An isoleucine on a helix near the end of the target's chain offers a greasy foothold amid charged side chains. The target is a putative arsenate reductase from Bacteroidota, and the binder is a 93-residue minibinder that meets it with two helices and the loop between them.

Target sequence: MIKIYHNNMCSKSRAALELLKACTTDLEVHEYITDTPDKEELTRILDMLQLKPIELIRRKEAIFEEKFKDILYTDEEWIDIMLQYPVLIERPIVVKDGKAVIGRPIERVIDLLRED

Starting binder: DEERRRLERRLRREMKKMVKNIRRQIIIVGGIALNHLINGDRDPDDEDEPPPPTPEQIQNFREFFAFASMMVVRRQFERLRRDNAPLIRALAA

A model of the two together, with the target as the first chain:
Amino acid sequence: MIKIYHNNMCSKSRAALELLKACTTDLEVHEYITDTPDKEELTRILDMLQLKPIELIRRKEAIFEEKFKDILYTDEEWIDIMLQYPVLIERPIVVKDGKAVIGRPIERVIDLLRED
Amino acid sequence: DEERRRLERRLRREMKKMVKNIRRQIIIVGGIALNHLINGDRDPDDEDEPPPPTPEQIQNFREFFAFASMMVVRRQFERLRRDNAPLIRALAA
């Protein structure tokens, strides 16, 4: 089972989705903007990515510049912020067999498929 | 003998469908690979021209495309076998 956390407005997310559709059978597509993961799920994603919450944040988003720039938050606070503002979550995220990558560059998605 | 030929024609038709689908999907994965080679992770709204690809980037493209194409082909054959198992068994008997 492979899962992609997908945002259709993002060209890199669309490329990863099309690649996965072509290369895999059992693909779950999770549109995380409209169906935001809960705290436990996001925490598991961060653990699989081996990232601190701040490292998953899209700093170029307008809401980041307006509300969160230059403020020191704890890891738990960053998680709560991403749950409240899912646009801040870097995408796409591809999960396979307890491992995850951010699919930028796209080679990371292929490397994840090879790990079997 | 006539029934065997009918079954063979049916399998060939399914194989033609598979080949068309493989071709279409290889074009799709090739487009993804070429776009990445040319544009990298650049924002599509960025008006700056990307630099030419390095030899390492060209080699990564080749490996990406070869692996993705292999996956497409393997998965389409798996689908053919799965979806046509009774027909294939009848012809193997």

All structures and binding effects here are computed predictions, not laboratory measurements.

That isoleucine, Ile110, forms a hydrophobic patch with the target's Leu19, Ala22, Cys23 and Leu113, bordered by Lys12, Glu107, Asp111 and Arg114. The starting binder is the first running best, and each design is made from the running best of the moment.

## Design 1: Phe64 and Phe67

Swapping phenylalanine 64 to valine and phenylalanine 67 to arginine is predicted to diminish binding. Both rings project from the binder's second helix: Phe64 rests against the target's Leu19, Ile106, Glu107 and Ile110, and Phe67 against Ile110, Leu113 and Arg114. The variant cannot be placed reliably on the target. Lost hydrophobic cover is a plausible cause, though neither swap can be singled out.

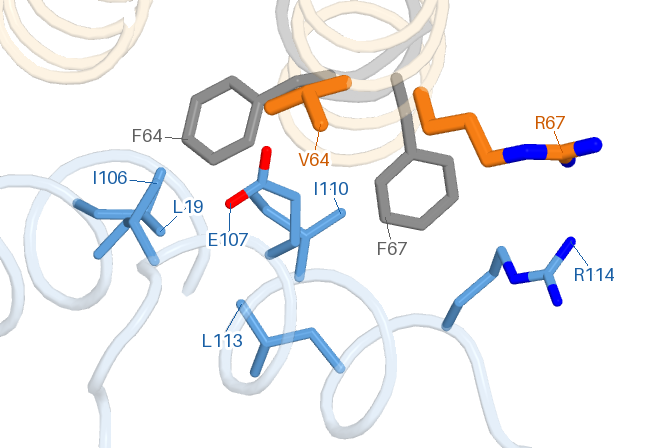
Phenylalanine 64 to valine and phenylalanine 67 to arginine near the target's Leu19, Ile110 and Arg114, with old side chains gray, new ones orange and target residues blue. The close-ups each come from a single predicted structure, whose polar contacts are dashed; the text counts only contacts that most of the models share.

## Design 2: Phe67

With phenylalanine 67 to serine alone, computed binding goes down, and the binder's position is again uncertain. A small, polar serine probably cannot cover the target's Ile110, Leu113 and Arg114 as the ring does. The start remains the running best.

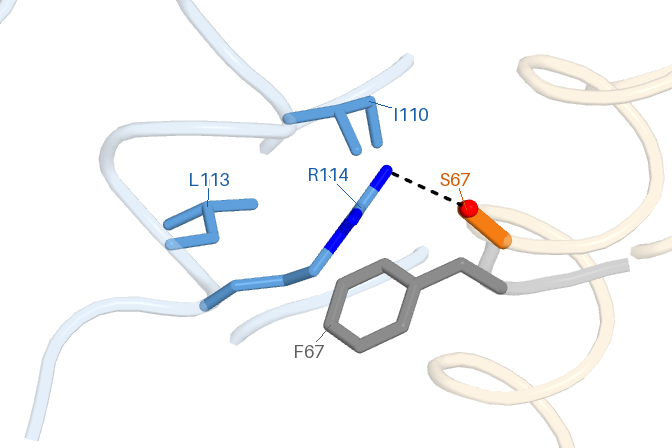
Phenylalanine 67 to serine beside the target's Ile110, Leu113 and Arg114.

## Design 3: Asn60 and Ala68

Changing asparagine 60 to arginine and alanine 68 to leucine greatly improves the modelled interface. On the second helix, Asn60 has no steady partner, whereas Arg60 forms salt bridges with the target's Glu107 and Asp111. Ala68 only grazes the hydrophobic patch, while the longer Leu68 settles against Leu19 and Ile110.

In exchange, the binder's Phe64 loses touch with Leu19 and Ile106, and its Arg75 with Thr25. Charge pairing and fuller packing could both contribute to the gain, and both swaps are carried forward.

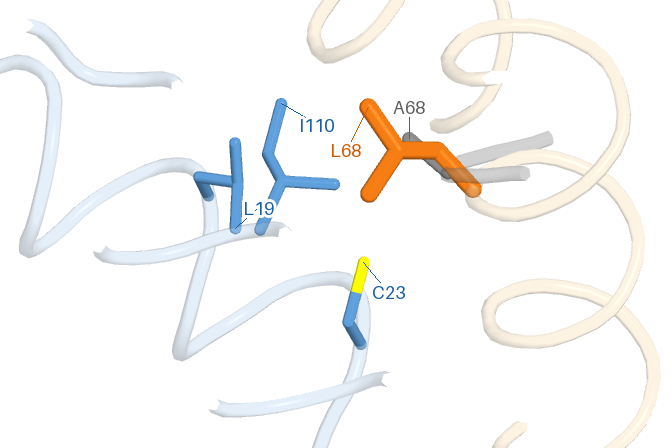
Alanine 68 to leucine among the target's Leu19, Cys23 and Ile110.

## Design 4: Phe67

The swap of phenylalanine 67 to aspartate is strongly disfavored by the calculation. No dependable bound arrangement emerges. A carboxylate is costly to strip of water, so it is likely a poor substitute for a ring lying on the target's Ile110 and Leu113, even with Arg114 nearby.

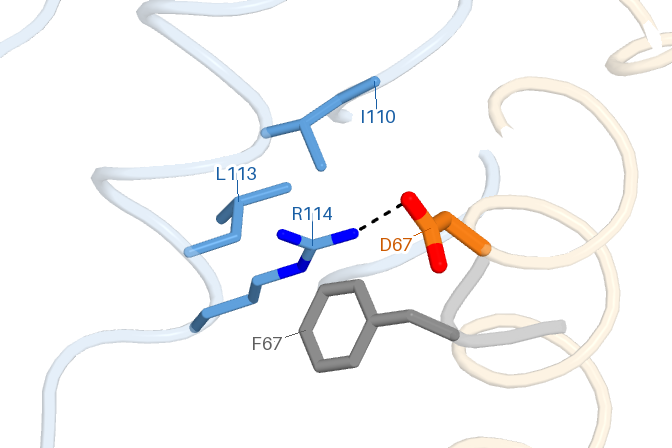
Phenylalanine 67 to aspartate near the target's Ile110, Leu113 and Arg114.

## Design 5: Phe64

Changing phenylalanine 64 to isoleucine leaves computed binding about the same. Either side chain lies against the target's Glu107 and Ile110, suggesting that an aromatic ring is dispensable here. The running best keeps Phe64.

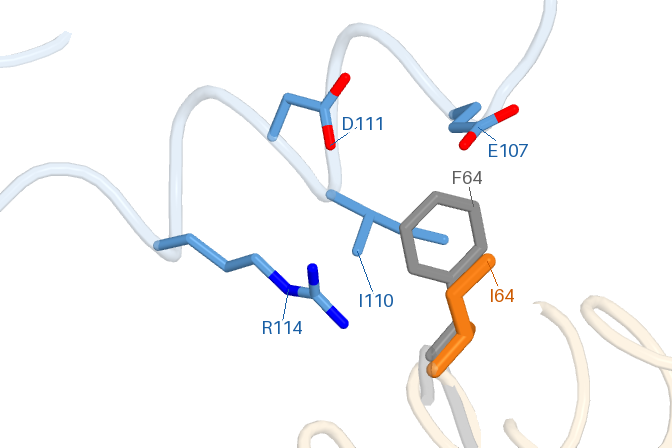
Phenylalanine 64 to isoleucine with the target's Glu107, Ile110, Asp111 and Arg114.

## Design 6: Val29 and Leu68

Together, valine 29 to glutamate and leucine 68 to valine are predicted to destabilize the complex severely. Val29, on the binder's first helix, brushes the target's Leu19, Ala22 and Cys23, and Leu68 presses on Leu19 and Ile110. The variant has no trustworthy placement. A charge facing the hydrophobic patch, a shorter reach from position 68, or both could be responsible.

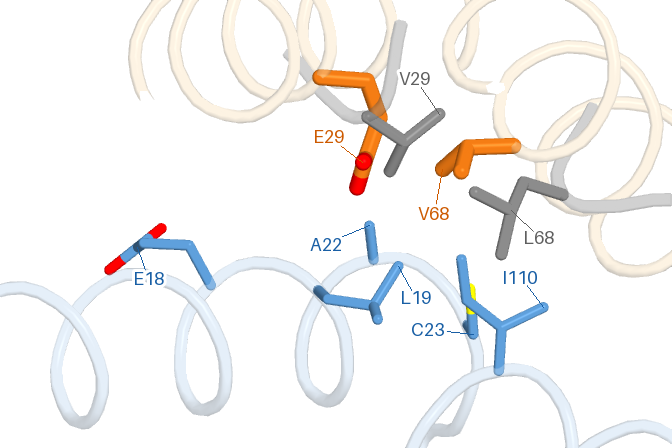
Leucine 68 to valine and valine 29 to glutamate around the target's Leu19, Ala22, Cys23 and Ile110.

## Design 7: Ala33

Swapping alanine 33 to leucine is predicted to boost binding. This first-helix alanine makes no steady contact, and leucine only just reaches the target's Ile110. Elsewhere, however, the binder's Leu68 now meets Cys23 and its Met71 meets Leu113. The added bulk may help the helices seat on the patch. Leu33 joins the running best.

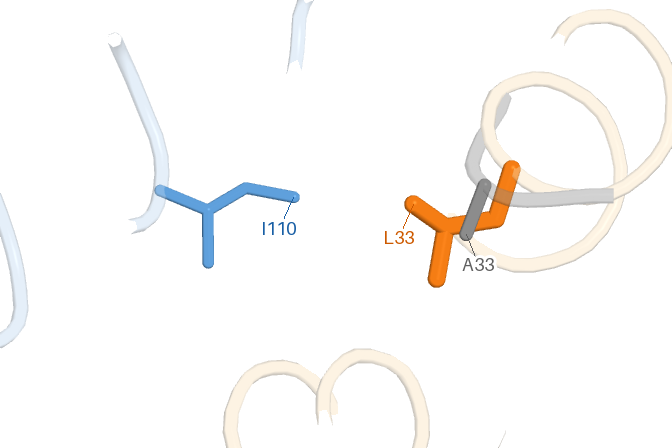
Alanine 33 to leucine near the target's Ile110.

## Design 8: Asp41 and Val72

With aspartate 41 to valine and valine 72 to isoleucine, the modelled interface deteriorates. Asp41, in the binder's loop, forms a salt bridge with the target's Lys12 and leans on Pro105. Valine holds neither, and the neighboring Gly40 loses its backbone hydrogen bond to Lys12.

On the second helix, Ile72 keeps the target's Ala22 and adds Cys23, while Phe64 picks up Arg114. The released loop looks the likelier cause, although the swaps are not tested separately. Neither is kept.

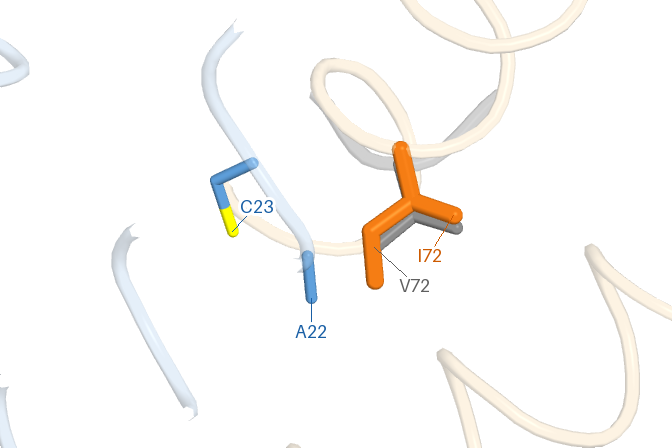
Valine 72 to isoleucine beside the target's Ala22 and Cys23.

## Design 9: Phe64

Changing phenylalanine 64 to aspartate makes computed binding go up. Aspartate gives up the ring's contact with the target's Glu107, stays against Ile110 and adds a salt bridge to Arg114. The binder's Arg60 now lies along Glu107, hydrogen bonds to its backbone and regains a salt bridge with Asp111 that had lapsed.

Position 64 appears to sit at the charged rim of the patch, where phenylalanine and isoleucine serve about equally but an acid can find a partner. Asp64 is carried forward.

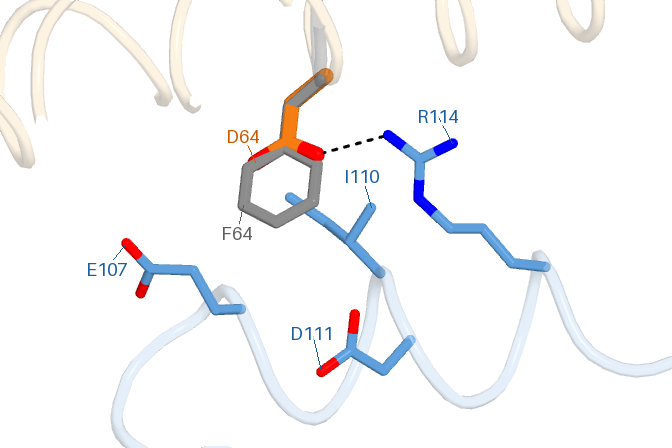
Phenylalanine 64 to aspartate with the target's Glu107, Ile110, Asp111 and Arg114.

## Design 10: Gln57

The swap of glutamine 57 to aspartate has no appreciable effect on predicted binding. Neither residue holds a target contact from this spot early in the second helix, and the running best is unchanged.

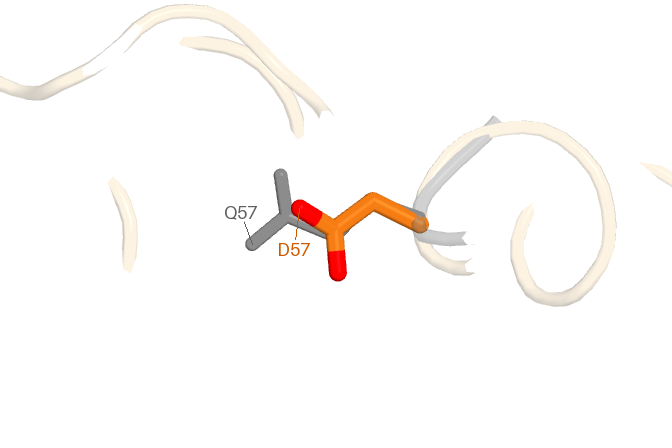
Glutamine 57 to aspartate, with no target residue close enough to draw.

## Design 11: Val29 and Phe67

Pairing valine 29 to glutamate with phenylalanine 67 to isoleucine sends computed binding sharply down. Val29 skims the target's Ala22 and Cys23, and Glu29 skims Leu19 and Cys23, which offer its charge no partner. Ile67 retains Arg114 but no longer reaches Ile110 or Leu113.

The target's Arg114 also loses its salt bridge with Asp64 and a backbone hydrogen bond with Glu63, although the binder's His36 gains contact with Pro105. Either swap could plausibly disturb the patch, and both are dropped.

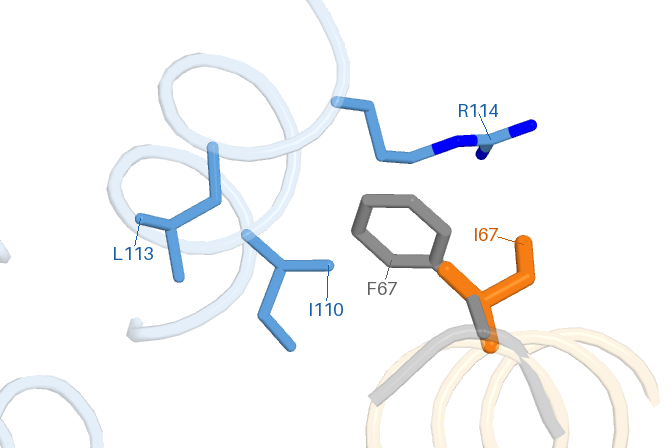
Phenylalanine 67 to isoleucine near the target's Ile110, Leu113 and Arg114.

## Design 12: Ile32 and Arg75

After swapping isoleucine 32 to leucine and arginine 75 to methionine, the modelled interface is about as good as before. Leu32 keeps the target's Glu18 and Leu19 and adds Ala15. Met75 keeps Cys23 and Thr24 and adds Ala22 and Thr25. The wider contact brings no clear predicted benefit, so the running best stands.

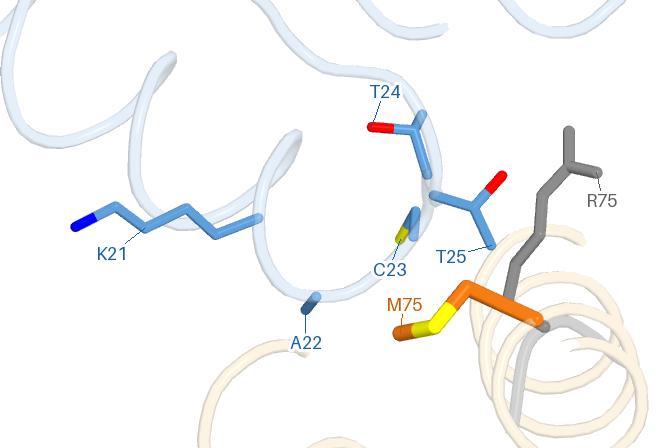
Arginine 75 to methionine along the target's Lys21 through Thr25.

## Design 13: Glu63 and Phe67

The combination of glutamate 63 to tryptophan and phenylalanine 67 to glutamine is disfavored by the calculation. Position 63 trades a backbone hydrogen bond with the target's Arg114 for a glancing touch. Gln67 also merely brushes Arg114 and lets go of Ile110 and Leu113.

The binder's Met71 gains contact with Arg114, but its Arg60 loses the hydrogen bond to Glu107's backbone. The result fits the other losses of Phe67, though tryptophan may share the blame.

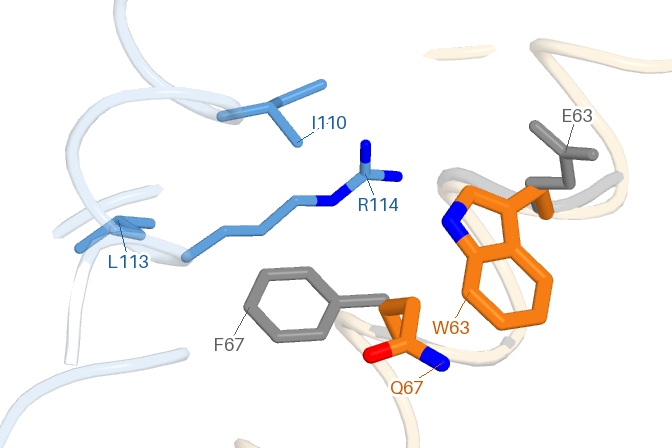
Phenylalanine 67 to glutamine and glutamate 63 to tryptophan by the target's Ile110, Leu113 and Arg114.

## Design 14: Asp41 and Leu68

Swapping aspartate 41 to tyrosine and leucine 68 to tryptophan is predicted to diminish binding greatly. With no reliable model of the complex, only the old contacts offer clues. Tyrosine cannot replace the salt bridge to the target's Lys12, and tryptophan may be too bulky for leucine's space among Leu19, Cys23 and Ile110.

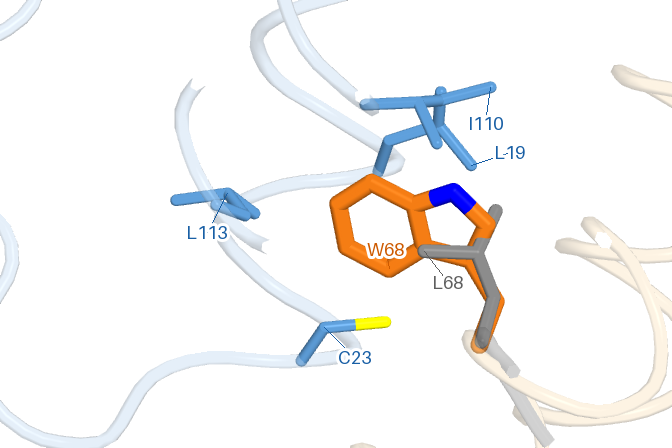
Leucine 68 to tryptophan amid the target's Leu19, Cys23, Ile110 and Leu113.

## Design 15: Glu63

With glutamate 63 to lysine, computed binding holds roughly level. The backbone hydrogen bond to the target's Arg114 gives way to a lysine resting against it, bringing two positive charges close. This position seems tolerant of either charge, and Glu63 stays.

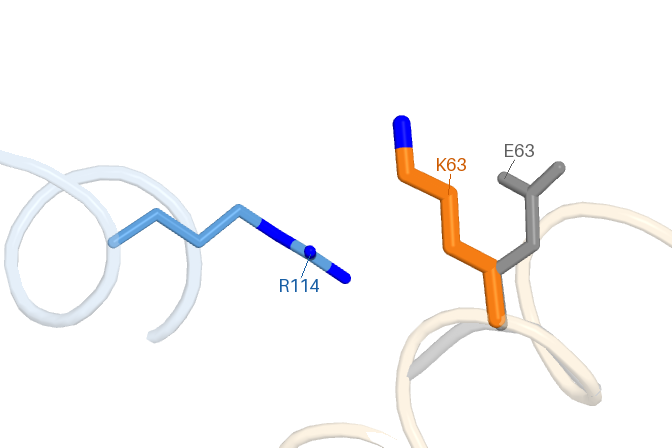
Glutamate 63 to lysine next to the target's Arg114.

## Design 16: Pro51 and Pro53

Changing proline 51 to alanine and proline 53 to alanine is essentially neutral in the calculation. These binder loop positions have no lasting target contact before or after, and the running best retains both prolines.

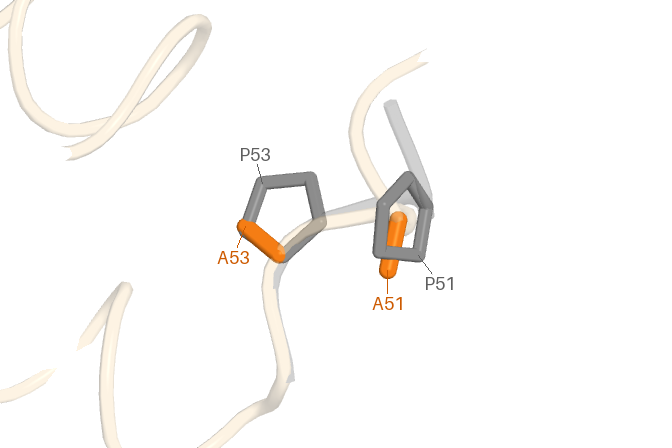
Proline 51 to alanine and proline 53 to alanine, with no target residue near enough to show.

## Design 17: Arg12 and Arg75

Swapping the binder's arginine 12 to leucine and arginine 75 to alanine is predicted to stabilize the complex. Position 12, on the first helix, has no steady target contact in either form. Arg75 lies against the target's Cys23 and Thr24, while alanine keeps only Thr24.

Farther along the second helix, Arg79 gains hydrogen bonds to the backbone of the target's Lys21 and Thr24, and Arg82 forms a salt bridge with Asp26. A smaller residue at 75 may let this end of the helix approach, but a contribution from Leu12 cannot be excluded. Both swaps are kept.

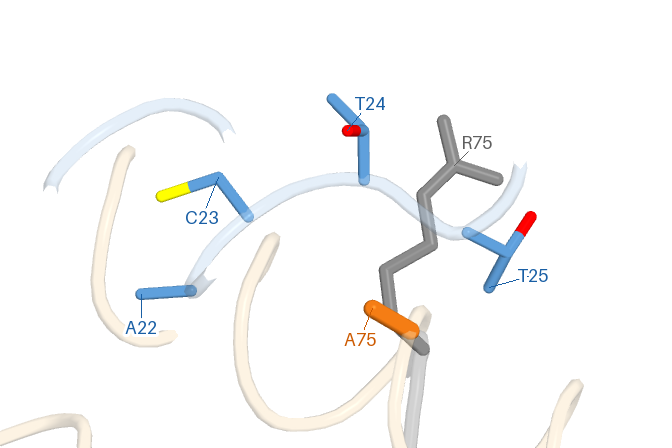
Arginine 75 to alanine beside the target's Ala22, Cys23, Thr24 and Thr25.

## The overall best

Design 17 is the overall best, and the calculation favors it far above the start. It carries Leu12, Leu33, Arg60, Asp64, Leu68 and Ala75, and its interface is modelled with confidence.

Final binder: DEERRRLERRLLREMKKMVKNIRRQIIIVGGILLNHLINGDRDPDDEDEPPPPTPEQIQRFREDFAFLSMMVVRAQFERLRRDNAPLIRALAA

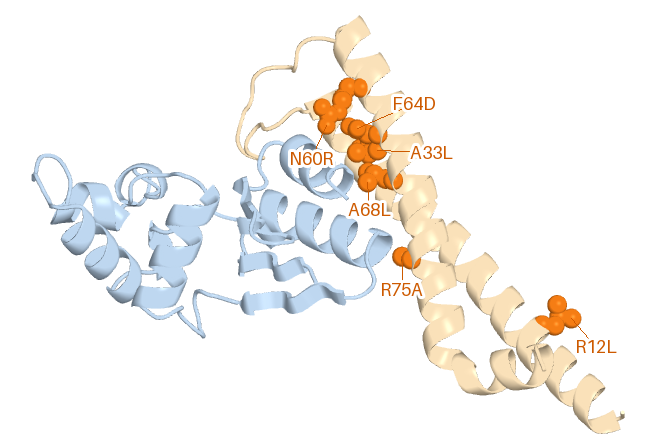
The final complex, with the target pale blue, the binder pale orange and side chains that differ from the start as orange spheres.

## What this target wants

The predictions favor a well-fitted hydrophobic center: binder Phe67 over the target's Ile110 and Leu113, Leu68 among Leu19, Cys23 and Ile110, and leucine at 33 alongside. The binder's Ile32, Met71 and Val72 complete the cover. Every design that replaces Phe67 is disfavored. So are those that shrink or enlarge Leu68 or put glutamate at 29, though these changes appear only in paired swaps.

Around that center, the predictions favor complementary charges: binder Asp41 for the target's Lys12, Arg60 for Glu107 and Asp111, and Asp64 for Arg114. Alanine at 75, tested together with leucine at 12, accompanies further polar contacts from the binder's Arg79 and Arg82. Placement matters, since aspartate is favored at 64 and strongly disfavored one helical turn away at 67. The calculations suggest keeping charges paired at the rim and away from the hydrophobic center.